# Side-chain replacements in a minibinder against a LexA family regulator

The target is a LexA family transcriptional regulator from Pantoea.

Target sequence: MSKYLTQCQSEVLQFISSQIAENGIAPTYTEIGKHFGYCASNAYLHVDVLVRKGHIHRVKGISRGITLTDTAAVEMPDINDSEYWYEGVFKPQLYQRDVVDAIKSAGMKVKEFA

Starting binder sequence: SGRERREEMEVRRVFQESIIYIFRFGDVSEATRERGKNRLRRAAKGASEAARELARLFMEILDFLIPN

The predicted pose of the binder on its target:
């Protein structure tokens, strides 16, 4: 099943993502509908599409039970990998490099660090 | 300690959410990057040195993203 979204679906996911990022909690269906100018029932249907396409998870019966799926994430390097630690001390430059490489592999451009 | 590990994981989670947003929608605007950085600052406030260092690294990455 294709994972790409229509523009409408992308806008709904974008709002959900921004609300979680700003507030630390998911919006309700009422809040989604209020933002886009439609009822909570219509918001529920939009969220249902995002769940089926694998962009979010939803916990039934929980009003703020929407979470972003890990499959939509850039593949973050495992911070616990021994590669990133020297005698118990975190090696930030090495981890940063691998995070940047993961972002580039996902198709984004990043300036070189000095 | 388990608190320090939780703090590091929280910083990582905040960054991951910001990157998911930016990557999925191609939105590397200054407003979006600043929003992500403010979230990272809040997550790292009063946290361990490791969590604060991780937040600084992530904020640098957000500043260096380039629009396609």
């Amino acid at each position: 099943m294709s994972k790409y979204l229509t523009q409408c679906q992308s806008e709904v996911l974008q709002f959900i993502s921004s609300q979680i990022a700003e507030n630390g909690i998911a919006p309700t269906y009422t809040e989604i509908g209020k933002h886009f100018g439609y009822c909570a029932s219509n918001a529920y249907l939009h969220v249902d599409v995002l769940v089926r396409k694998g962009h979010i998870h939803r916990v039934k019966g929980i009003s703020r039970g929407i979470t972003l799926t890990d499959t939509a994430a850039v593949e973050m390097p495992d911070i616990n990998d021994s590669e990133y630690w020297y005698e118990g001390v975190f090696k930030p430059q090495l981890y940063q490099r691998d995070v940047v490489d993961a972002i580039k592999s996902a198709g984004m451009k990043v300036k070189e660090f000095a | 300690s388990g608190r320090e590990r939780r703090e590091e994981m929280e910083v990582r989670r905040v960054f991951q959410e910001s990157i998911i947003y930016i990557f999925r929608f191609g939105d590397v605007s200054e407003a979006t990057r600043e929003r992500g950085k403010n979230r990272l600052r809040r997550a790292a406030k009063g946290a361990s040195e490791a969590a604060r260092e991780l937040a600084r690294l992530f904020m640098e990455i957000l500043d260096f993203l380039i629009p396609n």

All structures, and all verdicts on whether a replacement strengthens, weakens or maintains binding, come from computation rather than measurement.

## Step 1. L65Y

L65Y, in the binder's C-terminal loop, is predicted to impair binding relative to the starting design, which serves as the reference. Neither design can be placed reliably on the target, so contacts cannot explain why tyrosine fares worse. L65 stays.

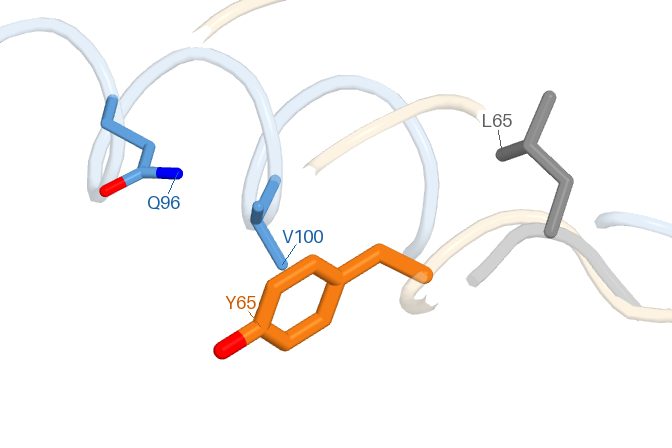
L65Y near target Q96 and V100, with the earlier binder overlaid on the new pose, the old side chain gray, the new one orange and target residues blue. Dashes in these pictures mark polar contacts in a single prediction; some don't hold up in repeat predictions, and the text doesn't count them.

## Step 2. F25V

Predicted binding is essentially unchanged by F25V in binder helix 1. The binding mode remains uncertain with either the aromatic ring or the smaller, branched valine, and the reference stands.

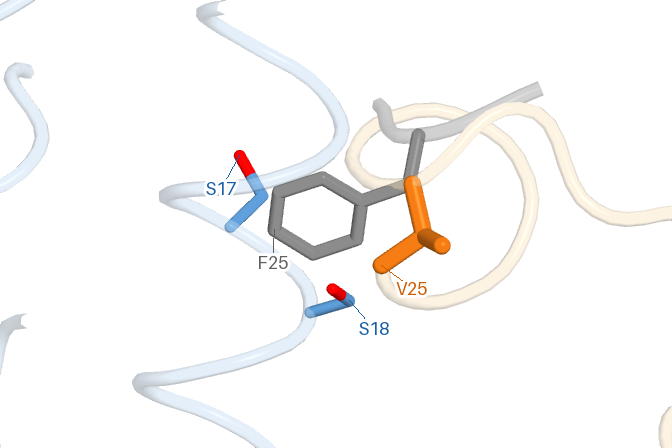
F25V near target S17 and S18, with the earlier binder overlaid on the new pose.

## Step 3. I20N

The helix 1 replacement I20N is predicted to improve binding. The binder now adopts a well-defined pose, in which N20 hydrogen-bonds to the backbone of target A73. Isoleucine's side chain cannot form such a bond, so the amide may help locate the helix against this target loop. This variant becomes the reference.

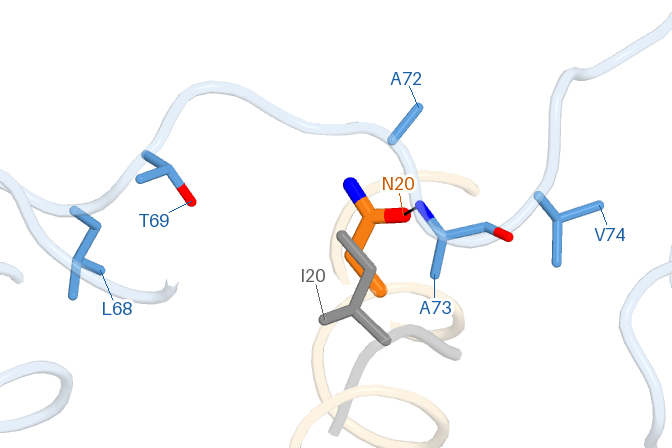
I20N with target L68, T69, A72, A73 and V74.

## Step 4. Q16K and I61V

Together, Q16K in helix 1 and I61V in helix 3 are predicted to impair binding. In the reference, Q16 hydrogen-bonds to the backbone of target V74, and I61 rests against target Q96, V99 and V100. The variant has no reliable pose. Removing the amide or shortening the hydrophobic side chain could be responsible, and neither replacement is kept.

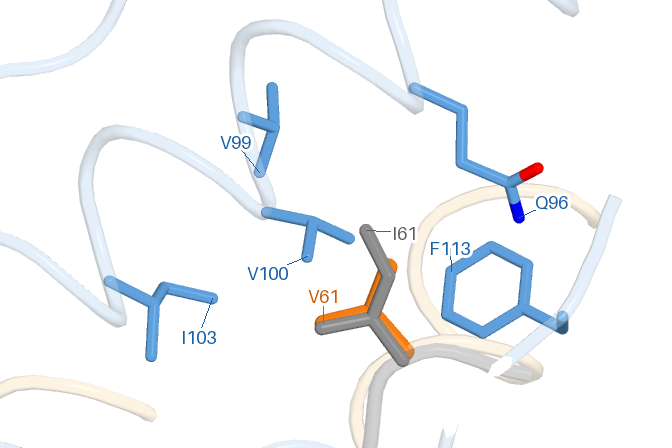
I61V with target Q96, V99, V100, I103 and F113.

## Step 5. I66E

I66E, in the C-terminal loop, leaves predicted binding about level. Glutamate retains the backbone hydrogen bond with target K109 and still lies against K109 and K111. Its contact with target V110 lapses, as does that of binder F58 with target M76. An acid beside these lysines brings no evident gain, suggesting that backbone pairing matters more here. The reference keeps I66.

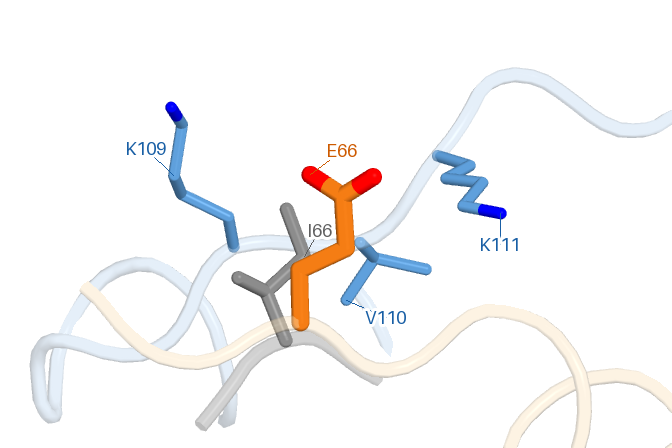
I66E with target K109, V110 and K111.

## Step 6. F64I

At the end of helix 3, F64I is predicted to improve binding greatly. Isoleucine preserves phenylalanine's contacts with target K111 and F113, including the backbone hydrogen bond to K111, and also reaches target V100 and V110. The branched aliphatic group probably fits between the target's helix and loop better than a flat ring. Elsewhere, binder L57 gains target F90, while binder I19 loses target I103. F64I enters the reference.

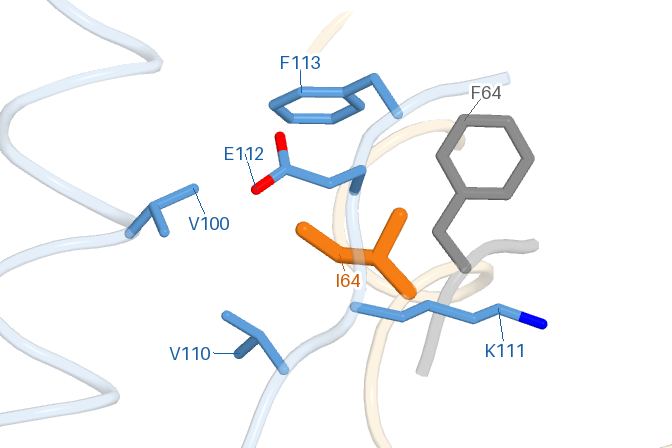
F64I with target V100, V110, K111 and F113.

## Step 7. L57Q and F58M

Combining L57Q and F58M in helix 3 is predicted to impair binding severely. L57 contacts target F90, P92, Y95 and Q96, whereas Q57 keeps only F90. Binder position 58 exchanges target M76, Y95 and V99 for I79. The binder shifts, its R12 reaching target N80 and W85 while its F15 and Q16 give up their earlier partners. Disrupted nonpolar packing is a plausible cause, though the replacements cannot be judged separately. Both are discarded.

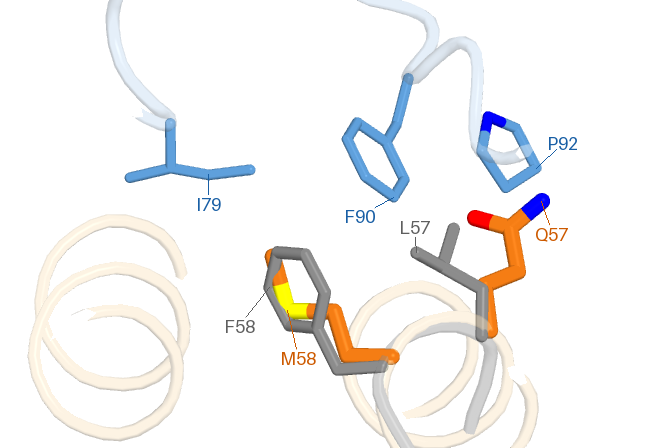
L57Q and F58M near target I79, F90 and P92, with the earlier binder overlaid on the new pose.

## Step 8. F58R and E60I

F58R with E60I, also in helix 3, is predicted to impair binding sharply. In the reference, F58 lies against target M76, Y95 and V99, while E60 hydrogen-bonds to target Q96 and touches F113. No dependable pose remains afterward. Placing a charge in a hydrophobic patch and removing a hydrogen-bond acceptor may both contribute. The reference is unchanged.

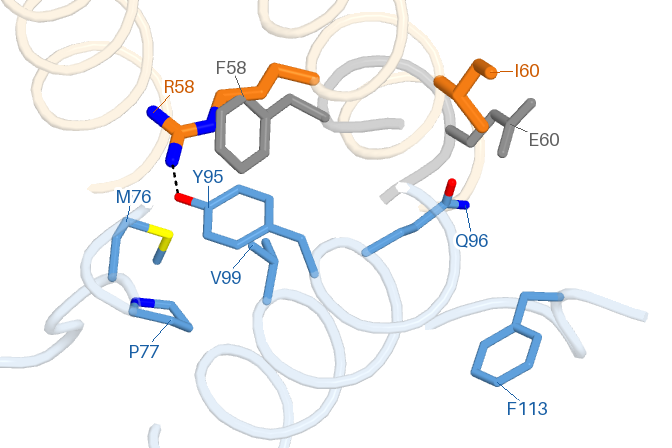
F58R and E60I with target M76, Y95, Q96, V99 and F113.

## Step 9. L57A

On its own, L57A is predicted to improve binding. Alanine gives up leucine's contacts with target F90, P92 and Y95, but still touches target Q96 and hydrogen-bonds to it through the binder backbone. Binder Q16 now meets target M76, and binder A50 meets target F90. The helices may settle more favorably, although the contacts do not fully explain the gain. A57 is carried forward.

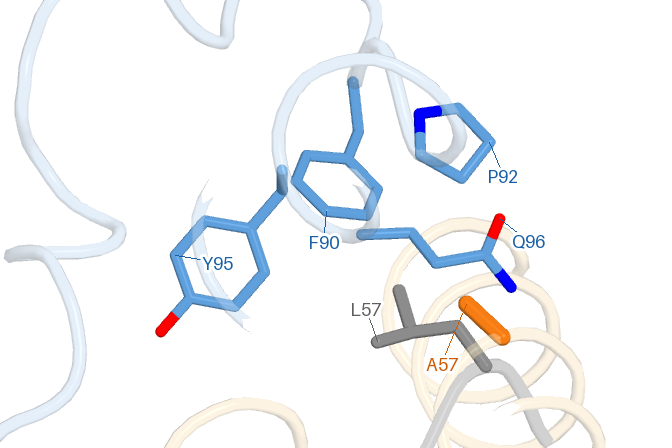
L57A with target F90, P92, Y95 and Q96.

## Step 10. F23D

In helix 1, F23D is predicted to impair binding. The ring spans target A73, V74, I103, A106 and M108, of which aspartate retains only M108. The hydrogen bond from binder N20 to target A73 is also lost. A short, negative side chain probably suits this surface of nonpolar groups and backbone carbonyls poorly. The replacement is dropped.

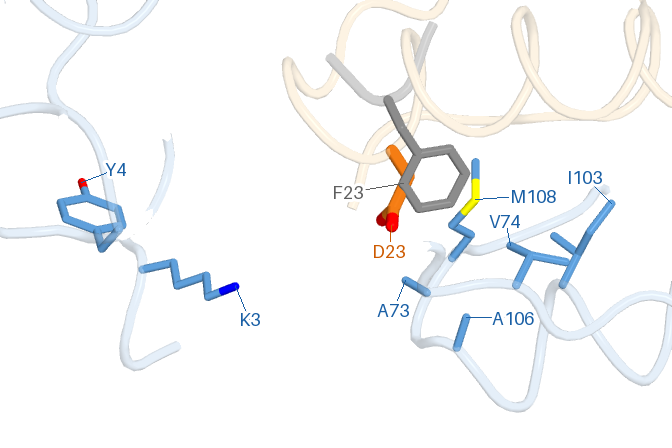
F23D with target A73, V74, I103, A106 and M108.

## Step 11. R24K and F25T

The helix 1 pair R24K and F25T has little effect on predicted binding. Either basic residue at position 24 only grazes the target near H55 and T69. F25 lies against target L13 and Q14, whereas threonine merely brushes Q14. Both positions appear peripheral, and neither replacement is adopted.

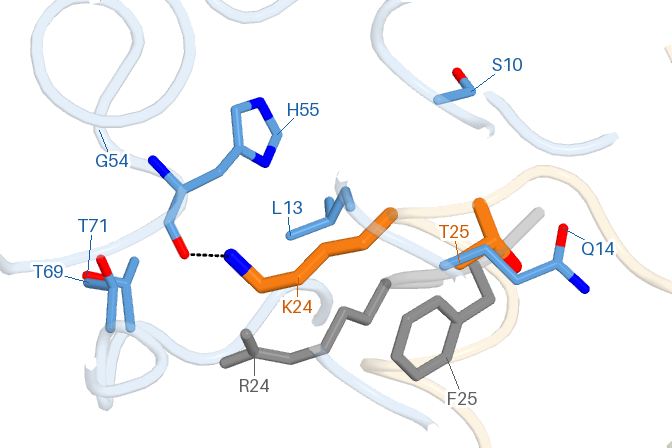
R24K and F25T with target L13, Q14, H55, T69 and T71.

## Step 12. F23K and F58L

F23K in helix 1 and F58L in helix 3 are jointly predicted to improve binding. K23 keeps target A106 and M108, loses the ring's other contacts, and hydrogen-bonds to the backbone of target A72. Lysine plausibly suits this site by pairing a nonpolar stem with a donor tip. L58 retains only target V99.

Binder R12 gains a hydrogen bond to the backbone of target P77 and a contact with I79, while binder N20 loses its bond to target A73. Neither replacement can be credited alone, and both enter the reference.

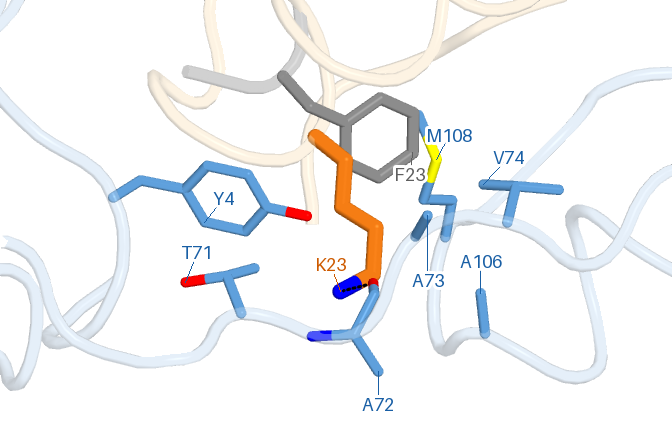
F23K with target A72, A73, V74, A106 and M108.

## Step 13. K23N and R24K

With K23N and R24K, predicted binding holds steady. The pose shifts, and position 23 leaves target A72, A106 and M108 to hydrogen-bond with the target backbone at A73, V74 and M76. K24 bonds to the backbone of target T69 and T71, which R24 only skims. Losses elsewhere, including binder R12's interactions with target M76, may offset these gains. The reference stands.

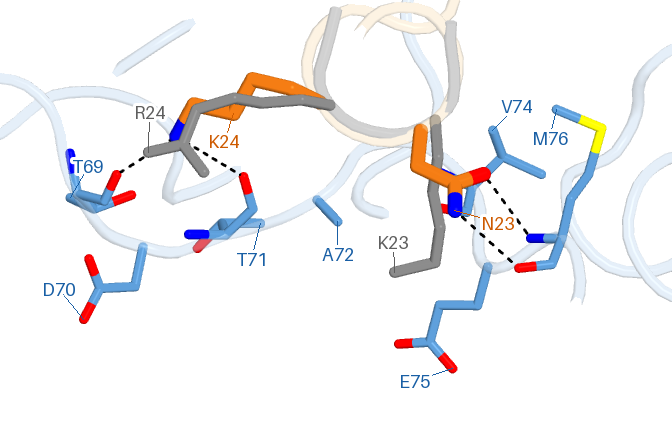
K23N and R24K near target T69, T71, A72, V74 and M76, with the earlier binder overlaid on the new pose.

## Step 14. R12D and I61L

Introducing R12D in helix 1 with I61L in helix 3 is predicted to impair binding. R12 hydrogen-bonds to target Y95 and the backbone of M76 and P77, and lies along M76 and I79. Aspartate, which is shorter and cannot donate to carbonyls, engages only Y95. L61 keeps target Q96, V99 and V100, but both it and binder E60 lose target F113. Either set of losses could explain the result, and the pair is set aside.

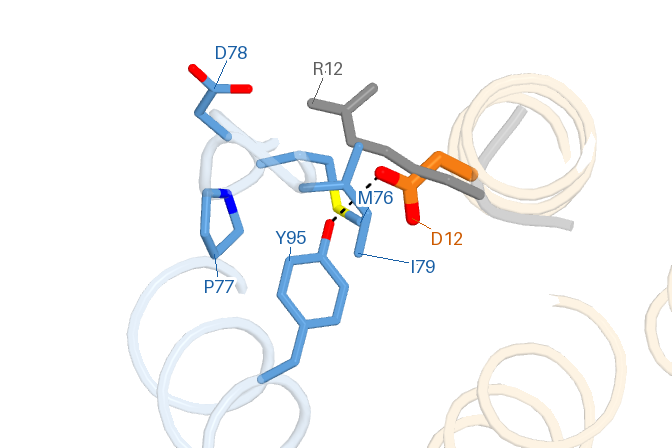
R12D with target M76, P77, D78, I79 and Y95.

## Step 15. L54A

No appreciable change in binding is predicted for L54A in helix 3. Alanine keeps target F90 but loses I79 and Y95, and binder R12 no longer bonds to Y95. Binder E8 and L58 pick up target I79 and Y95, respectively, which may compensate. The reference retains L54.

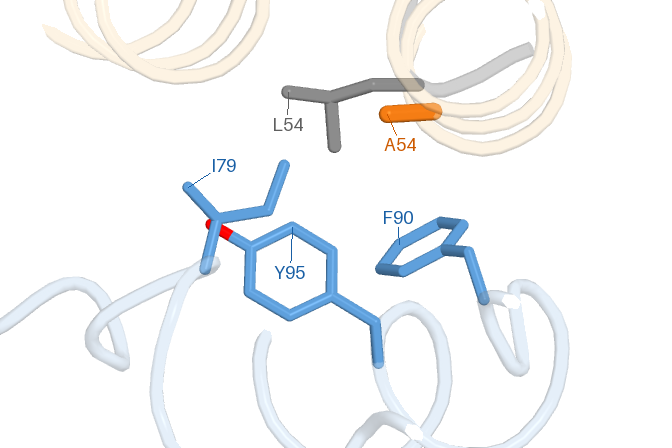
L54A with target I79, F90 and Y95.

## Step 16. I19L and A57I

I19L in helix 1 and A57I in helix 3 are together predicted to preserve binding. Position 19 still contacts target V74, I103 and M108, and position 57 still engages target Q96, although nearby contacts such as binder E53 with target P92 lapse. Tolerance of isoleucine suggests that small size alone does not explain step 9. Neither replacement is kept.

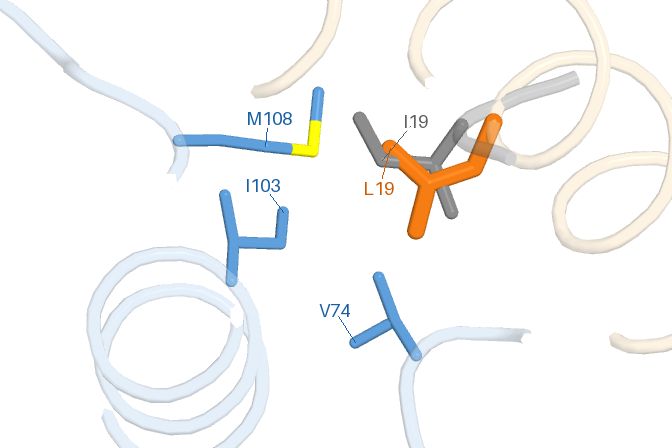
I19L with target V74, I103 and M108.

## Step 17. E8V

Early in helix 1, E8V is roughly neutral for predicted binding. Valine maintains glutamate's contact with target W85 and adds I79. Binder E4 also reaches W85, and binder R5 gains a hydrogen bond to target N80. It is unclear why these additions bring no benefit. E8 remains.

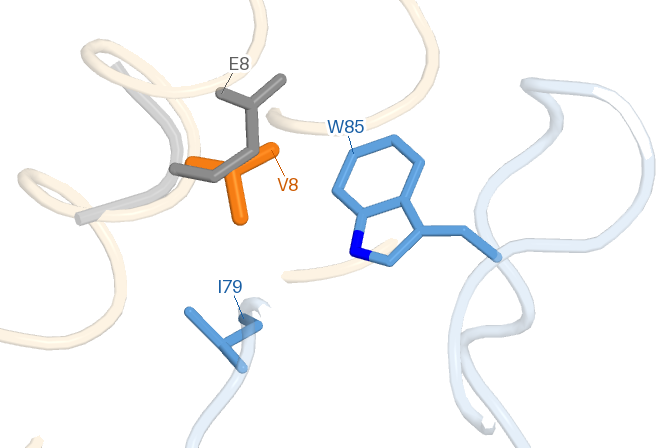
E8V with target I79 and W85.

## Step 18. K23R

Predicted binding stays much the same with K23R. Like lysine, arginine lies against target A106 and M108 and hydrogen-bonds to the backbone of A72, and it adds bonds to the target backbone at A73 and A106. Either long, basic side chain appears adequate, and the reference keeps K23.

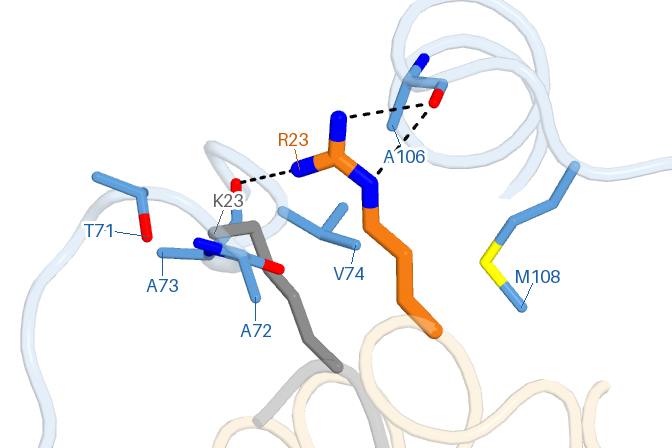
K23R with target A72, A73, A106 and M108.

## Final design and target preferences

The best design overall is the reference from step 12. It carries I20N, F23K, L57A, F58L and F64I, which together are predicted to improve binding greatly over the start, with a confidently modelled interface.

Final binder sequence: SGRERREEMEVRRVFQESINYIKRFGDVSEATRERGKNRLRRAAKGASEAARELARALMEILDILIPN

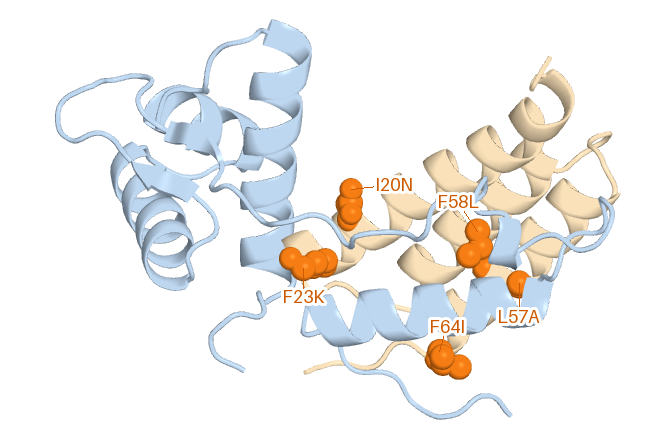
The final complex, with the target pale blue, the binder pale orange and side chains that differ from the start as orange spheres.

The predictions favor a binder with an aliphatic helix 3 face against target V99, V100, V110 and F113. The clearest preference is isoleucine over phenylalanine at binder position 64. L58 and I61 complete this face, though they were varied only in pairs. At position 57, alanine is favored over leucine, and isoleucine appears tolerated. Binder E60 supplies an acceptor for target Q96, while the backbones of I64 and I66 pair with target K111 and K109.

On helix 1, the predictions favor hydrogen-bond donors facing the target backbone from A72 to P77: arginine at 12, glutamine at 16, and lysine or arginine at 23. Asparagine is preferred to isoleucine at 20, although its hydrogen bond does not persist. Hydrophobic binder residues F15 and I19 cover the adjacent target M76, V99, V74 and I103.

The models disfavor aspartate at binder position 23 and, with less structural support, tyrosine at 65. They also disfavor the pairs Q16K/I61V and R12D/I61L, and especially L57Q/F58M and F58R/E60I, which bring polar groups into helix 3's hydrophobic face. Binder positions 8, 24, 25, 54 and 66 tolerate the replacements tried, and added contacts alone do not reliably improve predicted binding.